Fitting a helical minibinder to a GIY-YIG domain protein

How does a small protein grip a surface that is oily in the middle and polar around the edges? The site considered here, on a Flavobacteriaceae protein containing a GIY-YIG catalytic domain, offers hydrophobic side chains on helices, bordered by charged groups and loop backbone. A binder has to cover the former without stranding the latter. Every structure and outcome below was computed, and none was measured.

Target sequence: MQEIDSNSLIKHFEELQEVCDLWNPLKNKISYKIFTNRDGTLEGIGHSTAIKKIANKIFDYNKKKPVTINEDFAGLYLFSKDSKPFYCGISRNVIKRILDHQKGSTKSMATLAHRIAKNKNSDTSEHKYLEAFNGERAKLLDCEISLIKFYDPDYEAYKNDKMTQHKEEIMLYLFEVFVSVHYNTEHNSFRTH

Starting binder, 63 residues: MKKKREKFTKEFQEEFDKAMETAKTPKEKIRRKGIILVKFKLDFLKDDGDDDLADAFLELLKR

Here is the predicted structure of the unmutated complex.
Amino acid sequence: MQEIDSNSLIKHFEELQEVCDLWNPLKNKISYKIFTNRDGTLEGIGHSTAIKKIANKIFDYNKKKPVTINEDFAGLYLFSKDSKPFYCGISRNVIKRILDHQKGSTKSMATLAHRIAKNKNSDTSEHKYLEAFNGERAKLLDCEISLIKFYDPDYEAYKNDKMTQHKEEIMLYLFEVFVSVHYNTEHNSFRTH
Amino acid sequence: MKKKREKFTKEFQEEFDKAMETAKTPKEKIRRKGIILVKFKLDFLKDDGDDDLADAFLELLKR
């Protein structure tokens, strides 16, 4: 019978708190509008353009400092509004996932907007649901987002060190739990994308 | 397929609400929330066939 040791979990949380303090996501954040072509529109920018726009705005978990990226990464994103965190998620391609939250025409591509719209309109007509869904997507433009990189998802870079890749993925899963507890955010994803 | 995700979220919320209702201190709430979230992450990984990752995740937290 395998059980989680709660003291081990809390000790790991203390270590993750140290990295979170260095990351400082309530101060090191960007406007979600950086991912749009125009202020107040639902149209987003391309993936390569988004990477370029935020290339020097990424904190690296392992290096414990800001880094410059030239490609998407596996990590965590934290949504805030008026400096109050409310949602976090993880992905193997964080930048693409952020773009999907805005651009998606379906619930699977814009999960946050879908969950909010569903909670407000759980038993309403399809028309009212779609109106609320599109409205919640537009509200992302008023949000701030904080990003932290854990690892590069390119399997070829890790093909001879699979155990190191697993450790980084596991630490990302644990960091998502930590952030959810620490900021009391809504948790709606349990796998990387 | 999407029904599994919705059922999992509902079961998580019910377990979370019960644990928070019965916790006596803020420190206990943090501990319980952490344990519940880890359990659901482990279950989610196993349901997706990521048993190796789930086992490694659990092994990290047994020490």

The binder's second and third helices supplied most of the starting interface. Each step applied a few swaps to the best design so far, called the parent.

The first step was Leu58Ile+Leu60Val, and once these were in the sequence, predicted affinity was far lower. In the third helix, Leu58 had rested on target Gln2, and Leu60 had packed and made a backbone hydrogen bond with target His12. The variant had no reliable pose. Both replacements branch near the backbone, which may have suited the helix poorly.

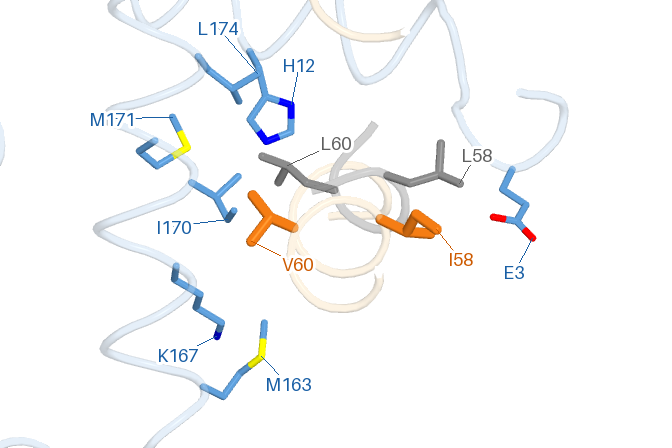
Leu58Ile+Leu60Val near target Glu3, His12 and Ile170, with old side chains gray, new ones orange and target residues blue. Here and below, any dashes link polar atoms that lie close in one sampled model; some don't hold up in repeat predictions, and the text doesn't count them.

Under Ile35Lys+Leu58Ile, modelled binding was worse. Ile35, in the second helix, had covered target Ile4, Ser6 and Leu9, which lysine only grazed, and Ile58 found no lasting partner. A charge probably fitted that largely oily patch badly, though either swap could have been responsible.

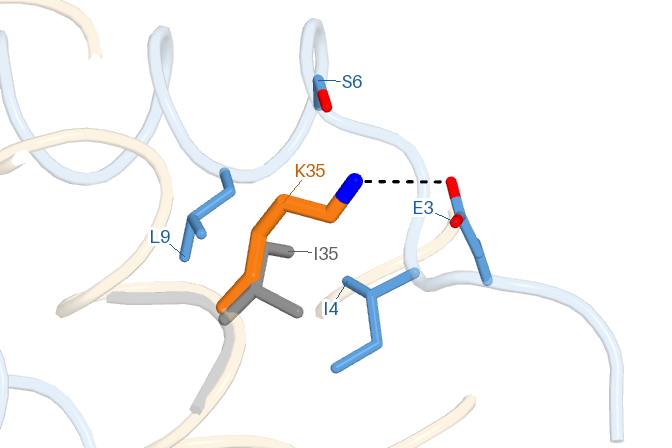
Ile35Lys beside target Ile4, Ser6 and Leu9.

Given Lys33His+Leu37Lys+Val38Leu, predicted binding dropped sharply, and the binder could not be placed with confidence. Lys33 had hydrogen-bonded to target Asn184 and the backbone of Ser180. Leu37 and Val38 had both lain against target Val177, with Val38 also reaching Ile4 and Leu9. Shortening a hydrogen-bond donor, burying a charge or crowding the patch could each explain the loss.

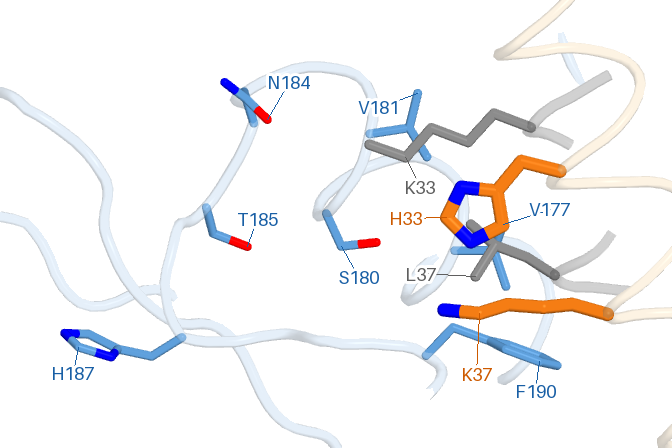
Lys33His+Leu37Lys near target Val177, Ser180 and Asn184.

Next came Glu6Gly+Leu53Tyr+Arg63Gln, whose computed binding was much weaker than the parent's, with no dependable pose. Of the binder residues replaced, only Leu53 had been well engaged, against target His166 and Glu169. Tyrosine may have been too bulky there, or glycine may have loosened the first helix.

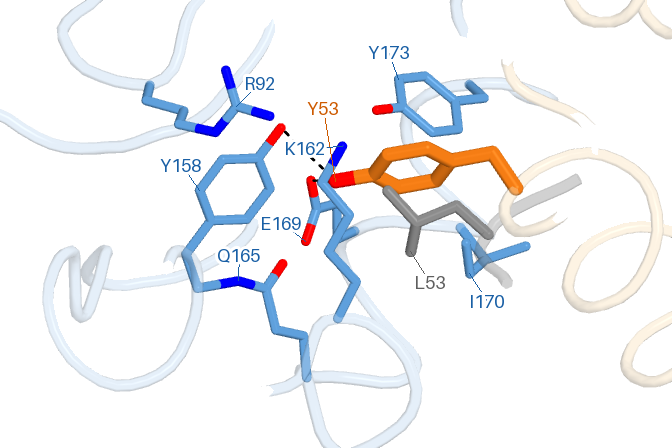
Leu53Tyr near target Glu169, Ile170 and Tyr173.

For predicted binding, Ile35Val+Lys62Thr made little difference, and the parent stayed. The smaller valine kept only target Ser6, and the binder's Leu61 slipped off target Ile4. Meanwhile Thr62 settled against target Gln2, where the lysine had only brushed the target. Small losses and gains may have cancelled.

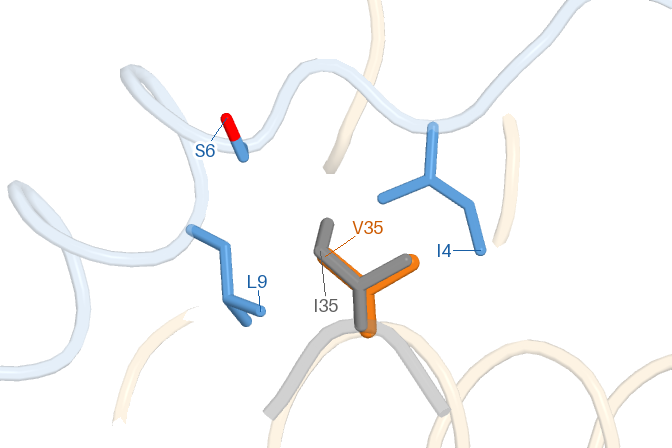
Ile35Val beside target Ile4, Ser6 and Leu9.

With Lys41Glu+Leu58His in place, the binder was expected to bind worse, and its pose was uncertain. Lys41, in the second helix, had formed a salt bridge with target Glu176 and a hydrogen bond to the backbone of Phe190. Glutamate would put like charges together and remove the donor, a plausible cause, although position 58 changed too.

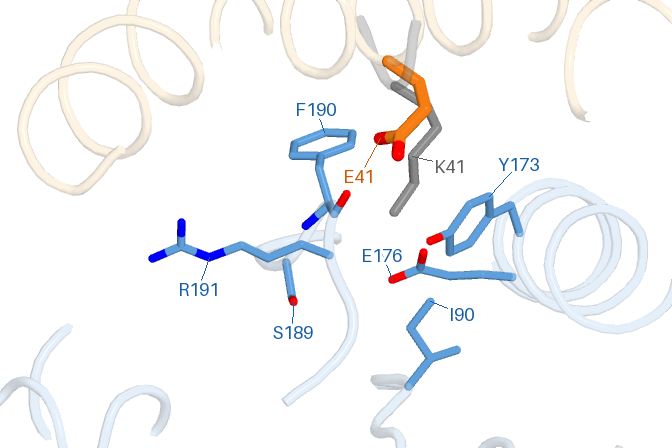
Lys41Glu, laid onto the parent's pose, near target Glu176 and Phe190.

Once Ile30Tyr+Lys41Arg was introduced, predicted affinity was higher, and this became the parent. In the second helix, Ile30 had touched only target Val181, while tyrosine also reached Ile10 and Phe13. Arg41 preserved the lysine's salt bridge and hydrogen bond and added packing on target Tyr173 and Phe190, as its flat charged end is well shaped to do. The binder's Phe12 also met target Phe190. Both swaps extended the interface, so neither earned sole credit.

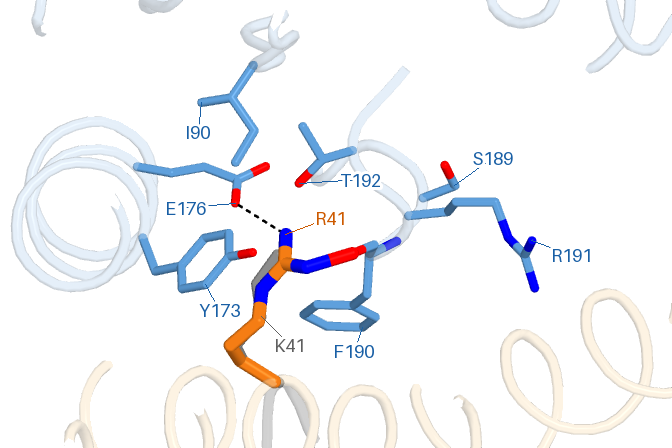
Lys41Arg among target Tyr173, Glu176 and Phe190.

Under Ile35Val+Leu60Phe, computed binding was better, and both swaps were carried forward. Phe60 retained the leucine's contacts with target His12 and Ile170 and spread onto Met171 and Leu174. Val35 gave up target Leu9, and the binder's Leu42 and Leu61 lost target Ile4. Since Ile35Val had earlier been part of a neutral pair, the ring filling a hydrophobic patch was the likelier source of the gain.

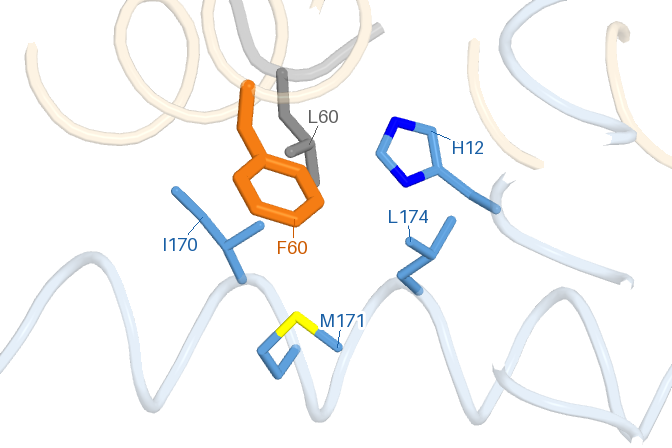
Leu60Phe against target His12, Ile170, Met171 and Leu174.

Given Thr9Asn+Ile36Val+Lys62Tyr, modelled binding rose, making this the new parent. Binder positions 9 and 36 had no stable target contact before or after. Near the end of the third helix, Lys62 had just skimmed target Ser8, whereas tyrosine packed on Asp5 and Ser8 and hydrogen-bonded to the backbone of Glu3 and Asp5. A ring with a polar tip seems suited to that exposed loop. Contacts also shifted elsewhere: the binder's Phe8 gained target Phe190, its Phe12 and Leu37 gained His187, and its Asp48 lost a salt bridge to Arg191.

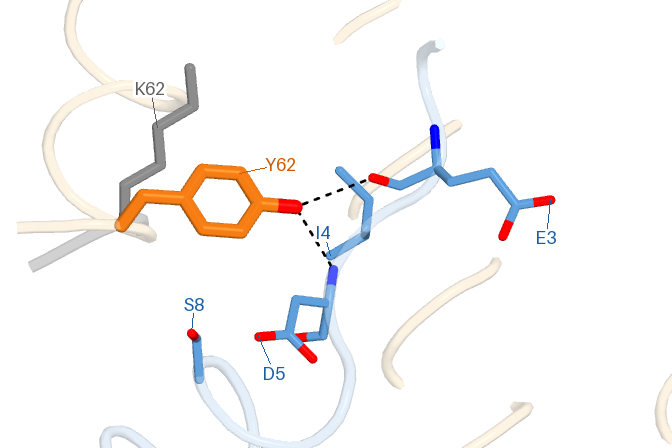
Lys62Tyr alongside target Glu3, Asp5 and Ser8.

The Phe12Ser+Phe16Tyr variant, changed in the first helix, had far weaker predicted binding than the parent. Phe12 had covered target His187 and Phe190, but serine hardly reached Phe190. Neither residue at position 16 held a target contact. Lost aromatic packing was the most visible explanation.

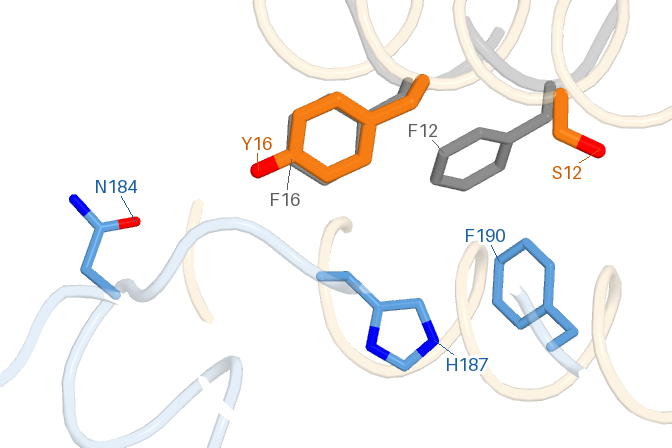
Phe12Ser+Phe16Tyr near target Asn184, His187 and Phe190.

For computed binding, Phe16Tyr+Arg63Pro was very harmful. Tyr16 merely grazed target Asn184, and position 63 stayed clear of the target, so their contacts explained little. The binder's Phe60 did lose its backbone hydrogen bond to target His12, perhaps because proline disturbed the helix end. Phe16Tyr, shared with the previous step, also remained a suspect.

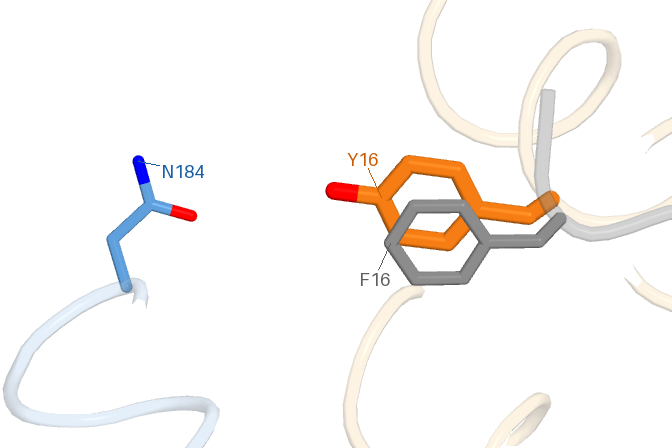
Phe16Tyr near target Asn184.

With Leu37Glu+Phe60Met, the binder was expected to bind far worse, and no trustworthy pose emerged. Leu37 had packed on target Val177 and His187, and Phe60 on His12, Ile170 and Met171. As with lysine earlier, a charge at position 37 probably clashed with its oily surroundings, while flexible methionine may have been a poor substitute for the ring.

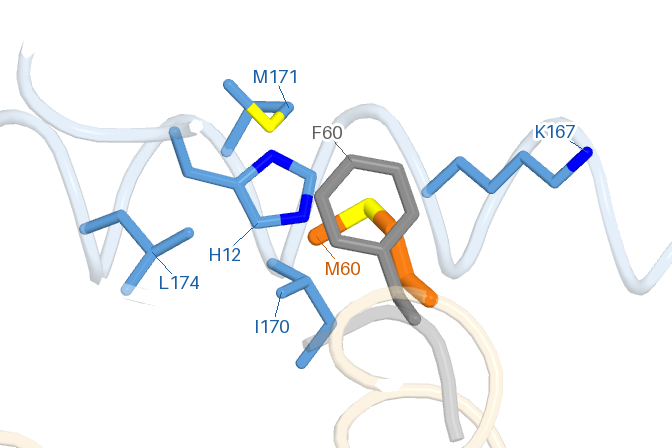
Phe60Met near target His12, Ile170 and Met171.

Once Arg41Leu+Leu58Trp+Phe60Ala was in the sequence, predicted affinity was much lower and the placement unreliable. Leucine could not supply the arginine's bonds to target Glu176 and Phe190, and alanine was too small to cover Ile170 and Met171. Tryptophan added bulk where Leu58 had only brushed target Ile4. Any of these could have contributed.

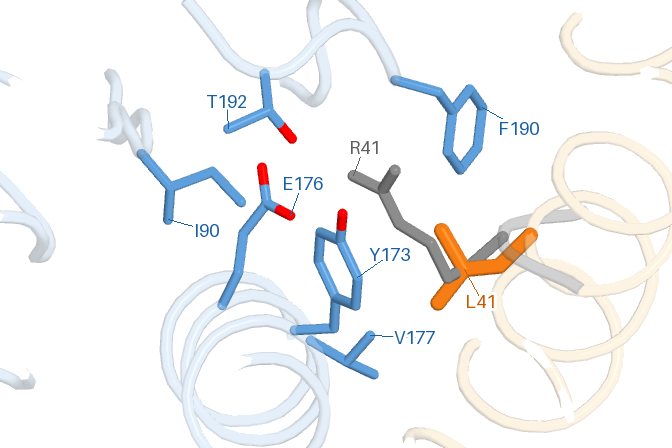
Arg41Leu, laid onto the parent's pose, near target Tyr173, Glu176 and Phe190.

Under Phe40His+Phe44Leu+Phe57Leu, modelled binding was far worse. In the second helix, His40 still met target Phe190, but Leu44 lost both Phe190 and Arg191. In the third, Leu57 kept target Ile170 and let go of Tyr173 and Leu174. The binder's Phe8 and Phe12 lost contacts too. Leucine apparently lacked the rings' reach.

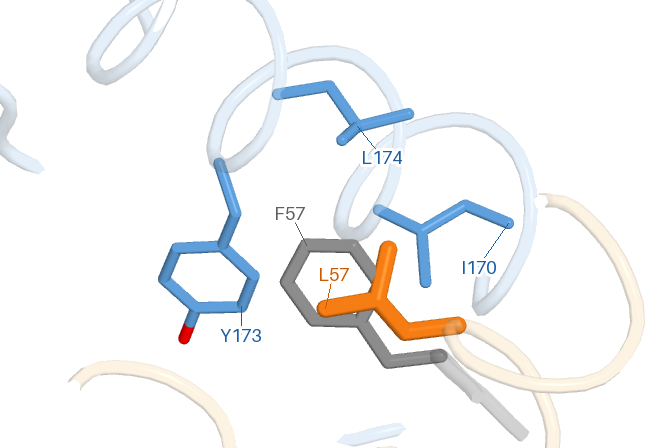
Phe57Leu beside target Ile170, Tyr173 and Leu174.

Given Phe12Ser+Ala56Leu, predicted binding fell steeply. Leu56, in the third helix, added target Met163 to the alanine's contact with His166. However, Ser12 again lost most of the ring's packing, and the binder's Arg41 lost its grip on target Phe190. Both variants carrying Phe12Ser fared badly, which implicated that swap without isolating it.

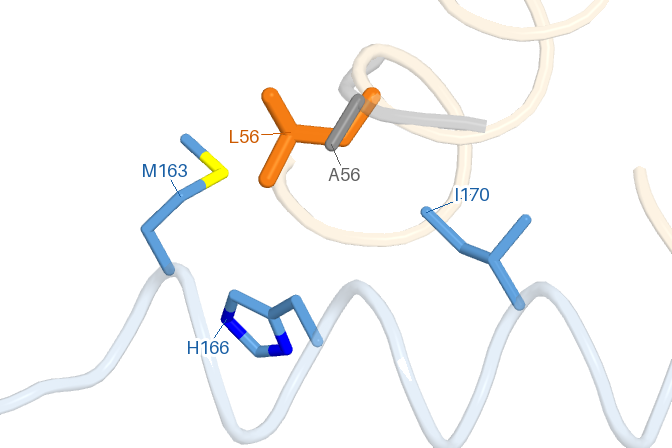
Ala56Leu near target Met163, His166 and Ile170.

The best design overall carried Thr9Asn+Ile30Tyr+Ile35Val+Ile36Val+Lys41Arg+Leu60Phe+Lys62Tyr. It was predicted to bind far better than the start, with a confidently modelled interface.

Final binder: MKKKREKFNKEFQEEFDKAMETAKTPKEKYRRKGVVLVKFRLDFLKDDGDDDLADAFLEFLYR

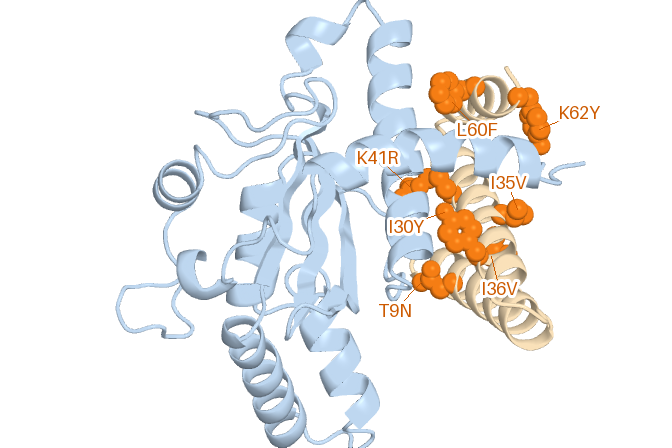
The whole final complex, with the target pale blue, the binder pale orange and side chains that differ from the start as orange spheres.

For this target, the predictions favor broad hydrophobic coverage with well-placed polar anchors, although swaps made in groups leave individual roles inferred. On the binder, they favor phenylalanines at 57 and 60 over the target's Ile170 region, and at 8, 12, 40 and 44 around target Phe190. Leu37 and Val38 cover target Val177, while Tyr30 reaches target Ile10 and Phe13. For anchors, they favor Arg41 pairing with target Glu176, Lys33 bonding near target Asn184, and Tyr62 meeting the backbone of the target's N-terminal loop. Position 35 accepts isoleucine or valine. The predictions argue against charges at 35 or 37, losing the positive charge at 41, and shrinking the aromatic side chains that cover the site.